The target was a GRAM domain-containing protein from Actinomycetes, possibly one domain of a longer chain. Its site centred on strand residues and the loops beside them, and the binder was a nanobody (VHH) of 122 residues.

Target sequence: MPHPHGATHTSAGNLVTDPASGLEKLLAYQPLQALTGLYGKISLGGHIHVTPNELAFIPHSLNATHTELHIPLDHITGLRPHRRLAAALLTVTTQTGHEFNLVSWKRQAIIDAVNQARSTPRS

Starting nanobody: QVQLQESGGGLVQAGGSLRLSCAASGTIFIIFSMGWYRQAPGKEREFVATIENSGSTNYADSVKGRFTISRDNAKNTVYLQMNSLKPEDTAVYYCAVPLIIRGKIRIGDLYWGQGTQVTVSS

Predicted complex (target, then binder):
């Protein structure tokens, strides 16, 4: 399968997002979900990519409510790793005021790839 | 055709309050999160507040504790309650939503309303 061109990091991960379907809403509000620290949210599976130009999340399957997320590196204002109970989170803050929470076992590698791409001049 | 219409702007004394509204008309499929932004004369547009469909909110530091964003999903309307207004809050206020193009959201690609003027006099 094609990866984003020029990716310097690719790993499996999740995007924390709002539930869209009735089933997703049921799953988001189960009591066990509180143990993950993600009560009222779902964890959408996919791949996290870093390229010279962006941080991207590509879900395993696309539909009307499961879209690709593309964050230009120059719009990122912060990358903050933290934990919420069982969830290992990387919070991405952006210039538009949108925040995104990624679940990943490779948070430092993602941070390093972003920092390296931003410190490397592009002609 | 989708349109965002801001209303509620005007002239107000420092320390006063205004409530802005942003009504979305047309299809509702683009409403994942909505935001308020402002542009003072000679300045770049800056983030003010965002609200997700779930009700989660985010605010610029300059407005925290003074501004409150809320939404009414049945009316496809987002509100910005602005209290303790200061002259530096003077700007055109815009609401905006992320664009979804071919199954992708690119941060920075927003669909903008027409704007509403807020003027805060000392």
């Amino acid at each position: 399968m094609p990866h984003p061109h020029g990716a310097t990091h690719t790993s499996a991960g999740n995007l924390v997002t709002d539930p869209a379907s009735g089933l997703e809403k049921l799953l988001a509000y189960q009591p066990l979900q509180a143990l993950t620290g993600l009560y009222g949210k779902i964890s959408l599976g996919g791949h996290i990519h870093v390229t010279p130009n962006e941080l991207a999340f590509i879900p395993h399957s696309l539909n009307a409510t499961h879209t690709e997320l593309h964050i230009p590196l120059d719009h990122i204002t912060g990358l903050r790793p933290h934990r919420r109970l069982a969830a290992a989170l990387l919070t991405v803050t952006t210039q538009t005021g949108h925040e995104f929470n990624l679940v990943s076992w490779k948070r430092q590698a993602i941070i390093d790839a972003v920092n390296q791409a931003r410190s490397t001049p592009r002609s | 055709q989708v349109q965002l219409q801001e209303s509620g702007g005007g002239l107000v004394q420092a320390g006063g309050s205004l409530r802005l509204s942003c009504a979305a008309s047309g299809t509702i499929f683009i409403i994942f999160s909505m935001g308020w932004y402002r542009q003072a004369p000679g300045k770049e547009r800056e983030f003010v507040a965002t609200i997700e469909n779930s009700g989660s909110t985010n605010y610029a530091d300059s407005v925290k504790g003074r501004f409150t964003i809320s939404r009414d999903n049945a009316k496809n309307t987002v509100y910005l309650q602005m209290n303790s207004l200061k002259p530096e809050d003077t700007a055109v206020y815009y609401c905006a939503v992320p664009l979804i193009i071919r199954g992708k959201i690119r941060i920075g690609d927003l669909y903008w309303g027409q704007g509403t003027q807020v003027t805060v006099s000392s």

The site included the target's E68 to P72 strand, the stretch from T94 to F100, and loop residues such as D18 and K41. Numbering runs sequentially along each chain and follows no antibody scheme. All structures and binding outcomes here were estimated by computation, and none was measured. Each variant was built on the best design so far and compared with it, and its swaps were carried forward only where stated.

## Variant 1: R106Q, G108Y, L110P

With R106Q, G108Y and L110P in CDR3, predicted binding was far weaker. The binder's R106 had rested on the target's P72 and its L110 on T96, while G108 only grazed H75 and T96. The variant could not be placed reliably on the target. A bulky tyrosine or a rigid proline may have distorted the loop, but the swaps were not tested separately.

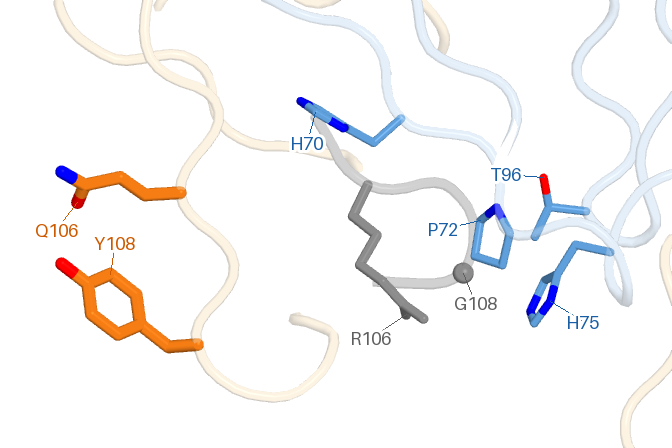
G108Y and R106Q are laid onto the earlier pose near target H70, P72, H75 and T96, with old side chains gray, new ones orange and target residues blue. Here and below, any dashes link polar atoms that lie close in one sampled model; the discussion ignores those that don't recur across predictions.

## Variant 2: S33P, I105L, L110V

The combination of S33P, I105L and L110V scored below the starting design, and its pose was uncertain. S33 in CDR1 had hydrogen-bonded to the target's H98, which proline's side chain cannot do. In CDR3, I105 had paired its backbone with target E68 and H70, and L110 had touched T96. Any of these contacts could have suffered.

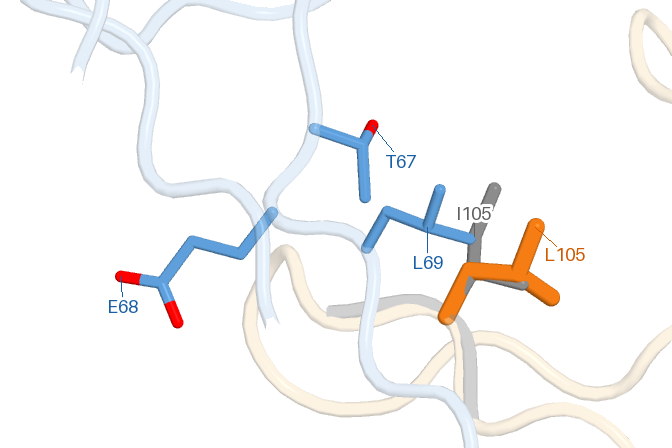
I105L is shown beside target T67, E68 and L69.

## Variant 3: F32N

F32N in CDR1 left predicted binding about the same and was not kept. Neither phenylalanine nor asparagine held a lasting contact with the target, which probably explained why such different side chains were interchangeable in this pose.

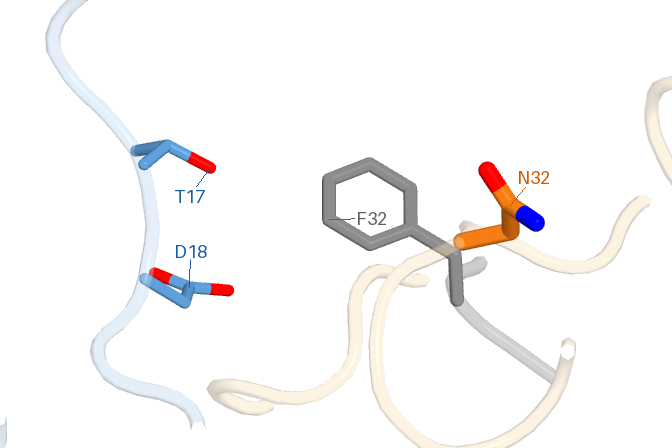
F32N is shown with target T17 and D18.

## Variant 4: G103D

G103D made the nanobody far less likely to bind, by the model, and left no dependable pose. This CDR3 glycine had formed a backbone hydrogen bond with the target's E68. Aspartate may have ruled out a backbone shape that glycine adopts easily, or been repelled by the glutamate.

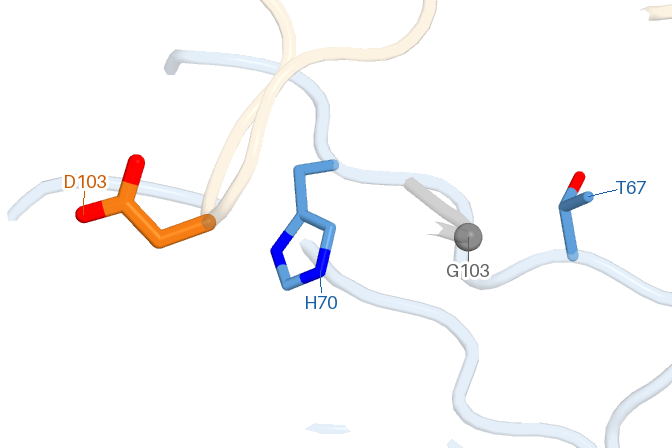
G103D is laid onto the earlier pose near target T67 and H70.

## Variant 5: I107T

The modelled interaction got much weaker with I107T. In CDR3, I107 had nestled among the target's L69, I71, T94 and F100 while its backbone bonded to H70. The variant found no convincing placement. Threonine is branched like isoleucine but smaller and polar, so it probably filled this largely hydrophobic pocket poorly.

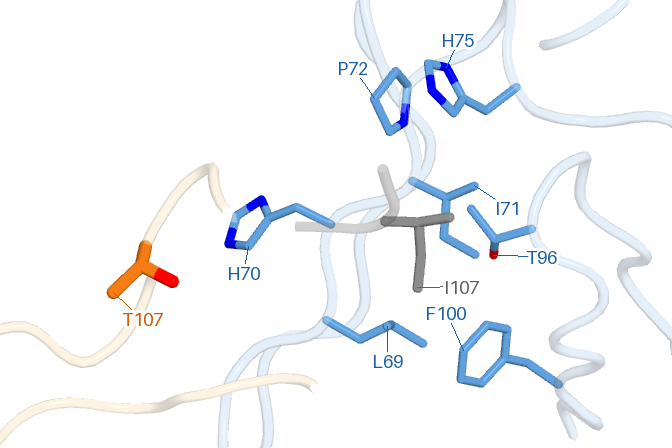
I107T is laid onto the earlier pose among target L69, H70, I71, P72, H75, T96 and F100.

## Variant 6: K104G, I107L, L110T

A variant with K104G, I107L and L110T in CDR3 scored far below the starting design, with no trustworthy pose. Glycine removed the side chain that had lain against the target's E68 and H70, leucine reshaped the one beside I71 and F100, and threonine shortened the one on T96. The loss could not be assigned to any single swap.

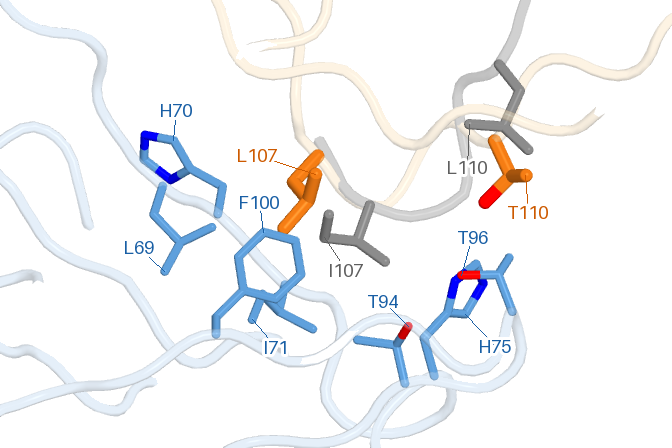
I107L and L110T are shown with target L69, H70, I71, H75, T94, T96 and F100.

## Variant 7: K104Y

With K104Y alone, the nanobody was predicted to bind far more weakly, and its position on the target was unresolved. The lysine had stretched along the target's E68 and H70. Its long, flexible, positive side chain plausibly suited that partly acidic surface better than a stiff, neutral ring.

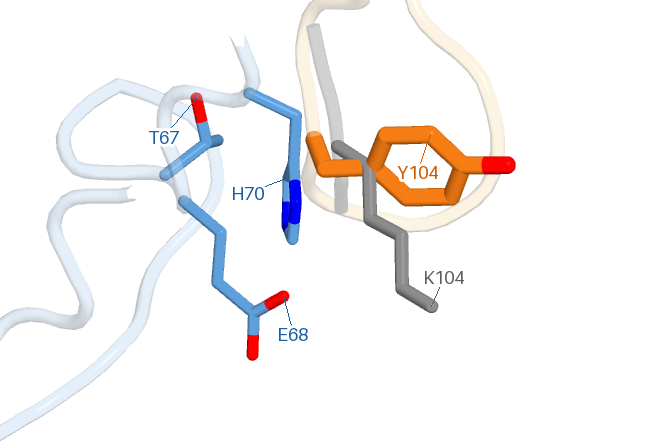
K104Y is shown next to target T67, E68 and H70.

## Variant 8: T50H, S56Y, L110D

Predicted binding fell sharply with T50H, S56Y and L110D, and no reliable complex emerged. In CDR2, T50 had hydrogen-bonded to the backbone of the target's G97, and S56 had brushed K41. Larger rings could have crowded those spots, while aspartate put a charge where CDR3's L110 had covered target T96. These possibilities could not be separated.

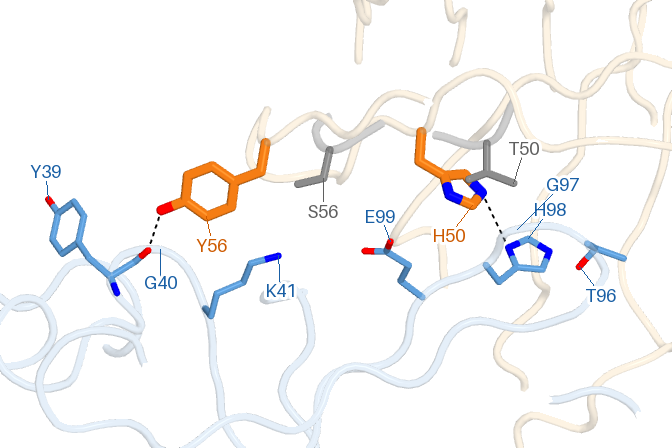
T50H and S56Y are shown with target Y39, G40, K41 and T96 to E99.

## Variant 9: N53E

N53E in CDR2 scored far below the starting design and could not be docked with any certainty. The asparagine had only skimmed the target's D18, so lost contacts explained little. Repulsion was a plausible cause, since the swap added a second acid beside the binder's E52, already close to D18.

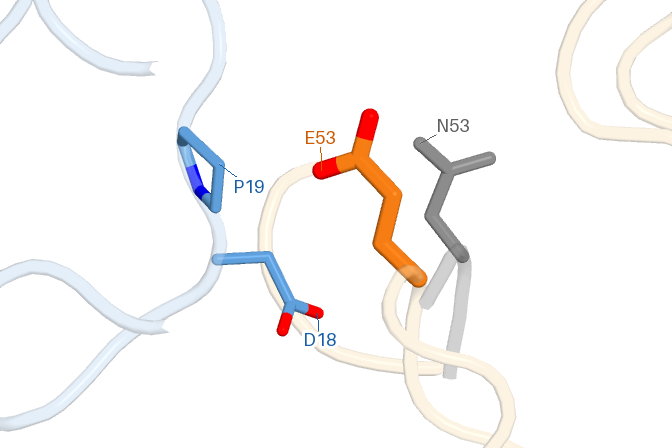
N53E is shown near target D18 and P19.

## Variant 10: S54F

S54F in CDR2 was predicted to bind more tightly and became the best design so far. The serine had hydrogen-bonded to the target's D18 and K41. In a shifted pose, phenylalanine lay against target V16, L38, K41, R84, L89 and N101, where nonpolar side chains and the stems of lysine and arginine could shelter a ring.

The binder's I31 gained a backbone bond with D18, and its F32 reached target L15 and T17. Its E52 lost a salt bridge to K41 but also moved away from the like charge of D18, and framework F47 left target T96. The gain may have come from both ring burial and this rearrangement.

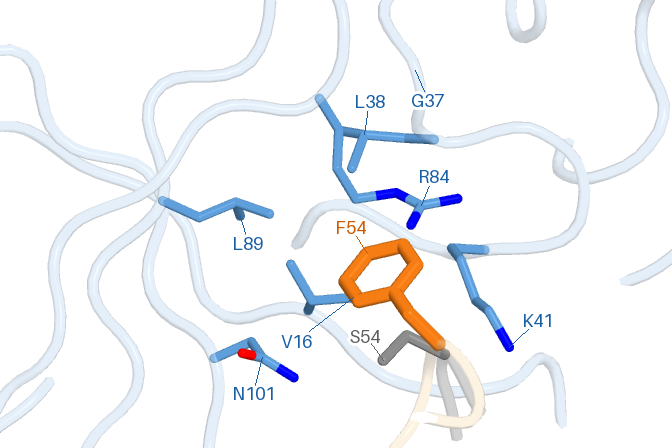
S54F is shown with the old binder laid onto the new pose, among target V16, G37, L38, K41, R84, L89 and N101.

## Variant 11: I31H, F32L, T50H

Adding I31H, F32L and T50H to the S54F design made the modelled interaction far weaker and the pose unclear. In CDR1, I31 had met the target's D18, and F32 now touched L15, T17, T67 and F100, so its earlier tolerance may no longer have applied. CDR2's T50 had bonded to target G97. This was the second setback involving T50H, again without isolating it.

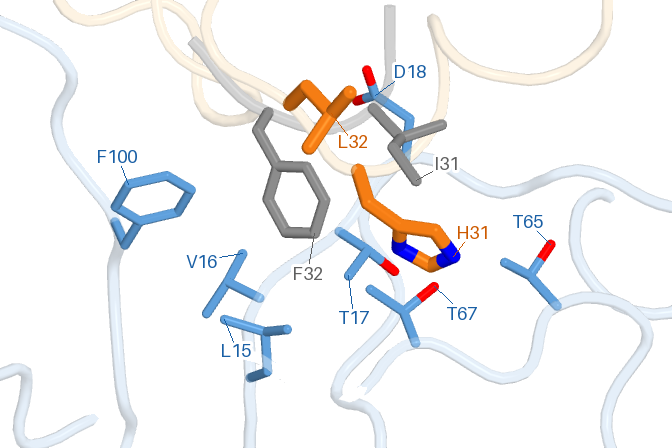
F32L and I31H are shown with target L15 to D18, T65, T67 and F100.

## Variant 12: I30P, N53Q, I107L

Together, I30P, N53Q and I107L strengthened predicted binding, and all three were carried forward. In CDR1, I30 had hardly reached the target's D18, whereas proline rested on T67. In CDR2, Q53 kept the asparagine's contacts with target V16, K41 and N101, but exchanged a hydrogen bond to D18 for one to the V16 backbone. In CDR3, L107 stayed against target I71, T94 and F100, though without the backbone bond to H70.

The binder's E52 switched its hydrogen bond from target N101 to the E99 backbone, and T50 let go of G97. No swap could take sole credit, but leucine was evidently acceptable at 107 in this setting, despite its presence in variant 6.

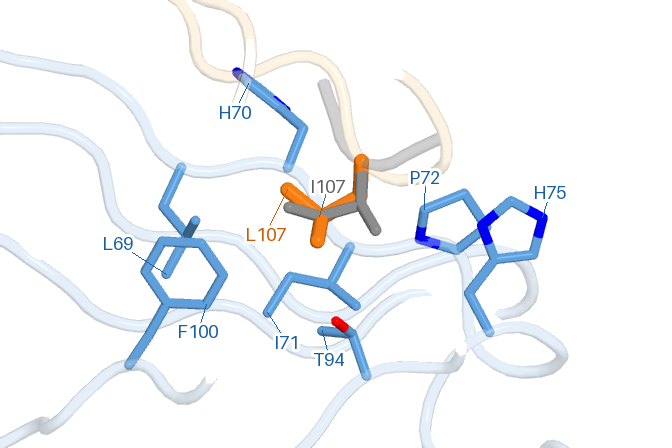
I107L is shown among target L69 to P72, H75, T94 and F100.

## Variant 13: S56T

S56T in CDR2 scored about level with the best design so far and was not retained. Serine had no persistent partner, and threonine only just reached the target's E99. The extra methyl group apparently mattered little at this edge of the interface.

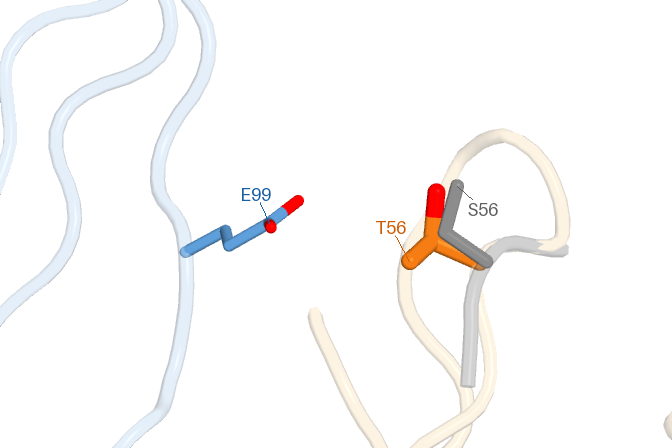
S56T is shown near target E99.

## Variant 14: F54Y

By the model, F54Y was far less likely to bind, and it had no credible pose. Tyrosine added only a hydroxyl to the ring that had sat among the target's V16, L38, K41, R84, L89 and N101. That group may have lacked room, or been buried without a hydrogen-bonding partner.

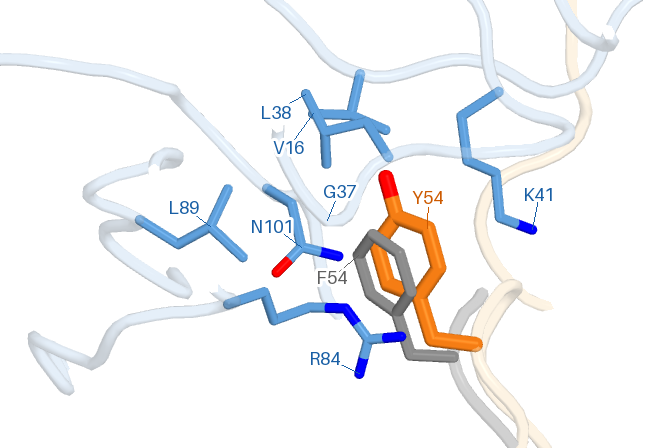
F54Y is laid onto the earlier pose among target V16, G37, L38, K41, R84, L89 and N101.

## Variant 15: I105S

Predicted binding was weaker with I105S in CDR3. Isoleucine had covered the target's T67, L69 and F100 and bonded through its backbone to E68. Serine touched only H70, and the binder's I31 also stopped leaning on target D18. The larger, branched side chain probably both buried nonpolar surface and held the backbone in line with the target's strand.

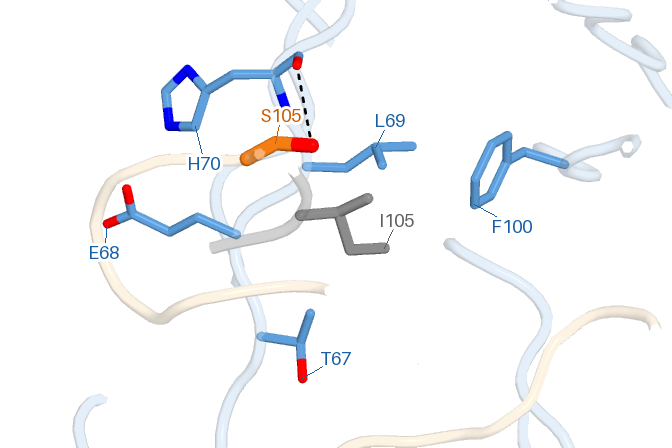
I105S is shown with target T67 to H70 and F100.

## Variant 16: Q53M

Q53M in CDR2 scored below the best design so far. Methionine lay against the target's V16, T17 and K41 and kept the backbone bond to K41, but lost glutamine's hydrogen bonds to V16 and N101. The binder's I31 also left target D18, and F54 left L89. New contacts from binder I28, F32 and T50 apparently did not compensate. With N53E, this suggested a preference for a neutral amide here.

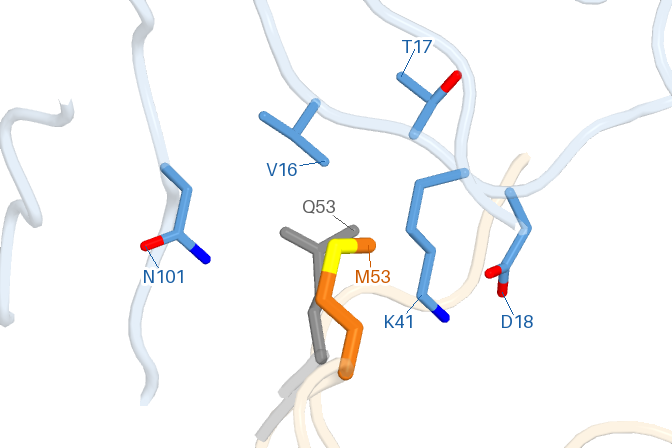
Q53M is shown with target V16, T17, D18, K41 and N101.

## Variant 17: E52R

The modelled interaction got weaker with E52R in CDR2. Glutamate had sat near the like charge of the target's E99, and arginine formed a salt bridge there instead. However, the hydrogen bond to the E99 backbone disappeared, as did the contact between binder S33 and target H98. Those losses may have outweighed the better charge match.

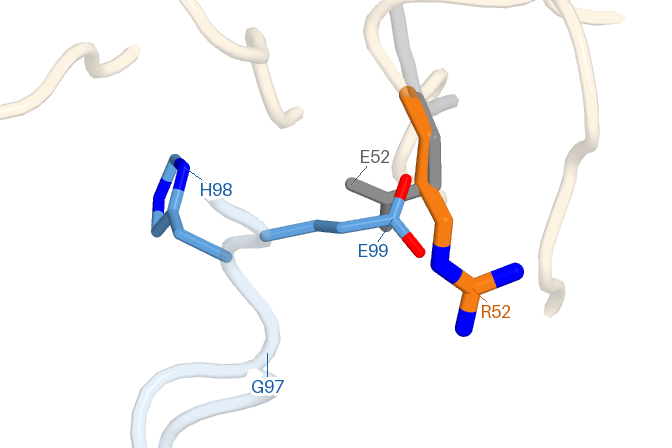
E52R is shown beside target G97, H98 and E99.

## Variant 18: P98L

With P98L in CDR3, the nanobody was predicted to bind more tightly, and the swap was kept. The proline had pressed against the target's H98 and F100, while leucine made only glancing contact with H98, so local contacts did not explain the gain. The pose shifted: framework Y37 and F47 settled on target T96, and F47 also on G97, while binder I31 left target D18 and F32 left L15. Removing proline may have freed the loop to seat the framework better.

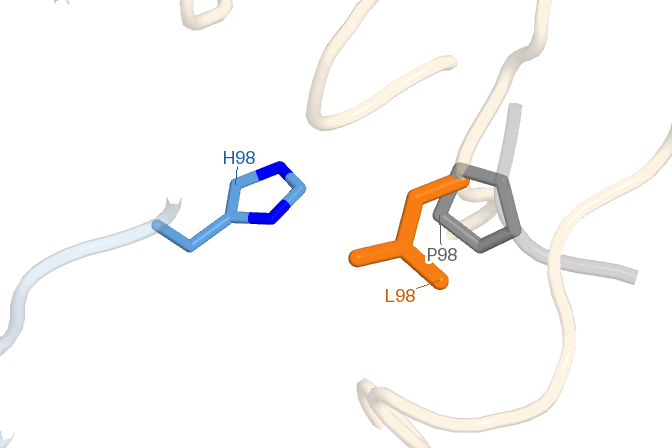
P98L is shown near target H98, with the old binder laid onto the new pose.

## The final design

The best design overall carried I30P, N53Q, S54F, P98L and I107L. It scored far above the start, with a confidently predicted interface.

Final nanobody: QVQLQESGGGLVQAGGSLRLSCAASGTIFPIFSMGWYRQAPGKEREFVATIEQFGSTNYADSVKGRFTISRDNAKNTVYLQMNSLKPEDTAVYYCAVLLIIRGKIRLGDLYWGQGTQVTVSS

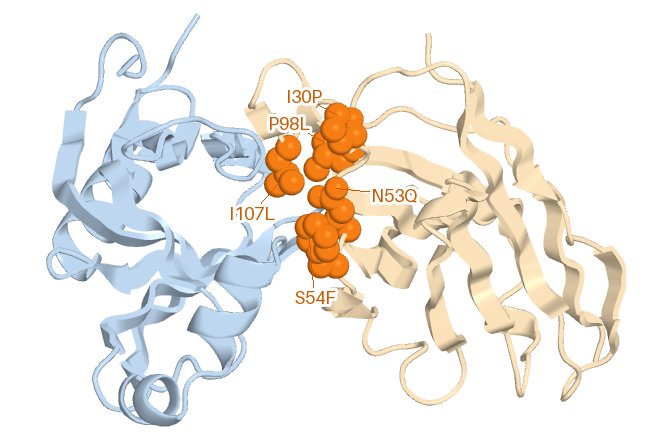
The whole final complex is shown with the target pale blue, the binder pale orange and side chains that differ from the start as orange spheres.

## What the predictions favor

The predictions favored a CDR3 running along the target's strand, with binder G103, I105 and L107 making backbone bonds to E68 and H70. Glycine suited 103 and lysine 104. Large aliphatic side chains suited 105, against target T67 and L69, and 107, against I71, T94, H98 and F100. Leucine was preferred to proline at binder position 98.

The target's T96 to H98 stretch supplied the other main foothold. Binder Y37, F47 and L110 gave it aromatic and aliphatic cover, while S33, Y37 and N58 made hydrogen bonds. Every variant that changed L110 scored lower, though each also carried other swaps.

In CDR2, the model favored glutamate over arginine at 52, a neutral amide at 53 and phenylalanine at 54. These preferences came from earlier poses and may depend on them: in the final complex, F54 lay against the target's D18 and A20, S56 bonded to D18, and Q53 was not among the interface residues.

The predictions argued against small polar residues at binder positions 105 and 107, acids at 53 and 103, methionine at 53, and tyrosine at 54 or 104.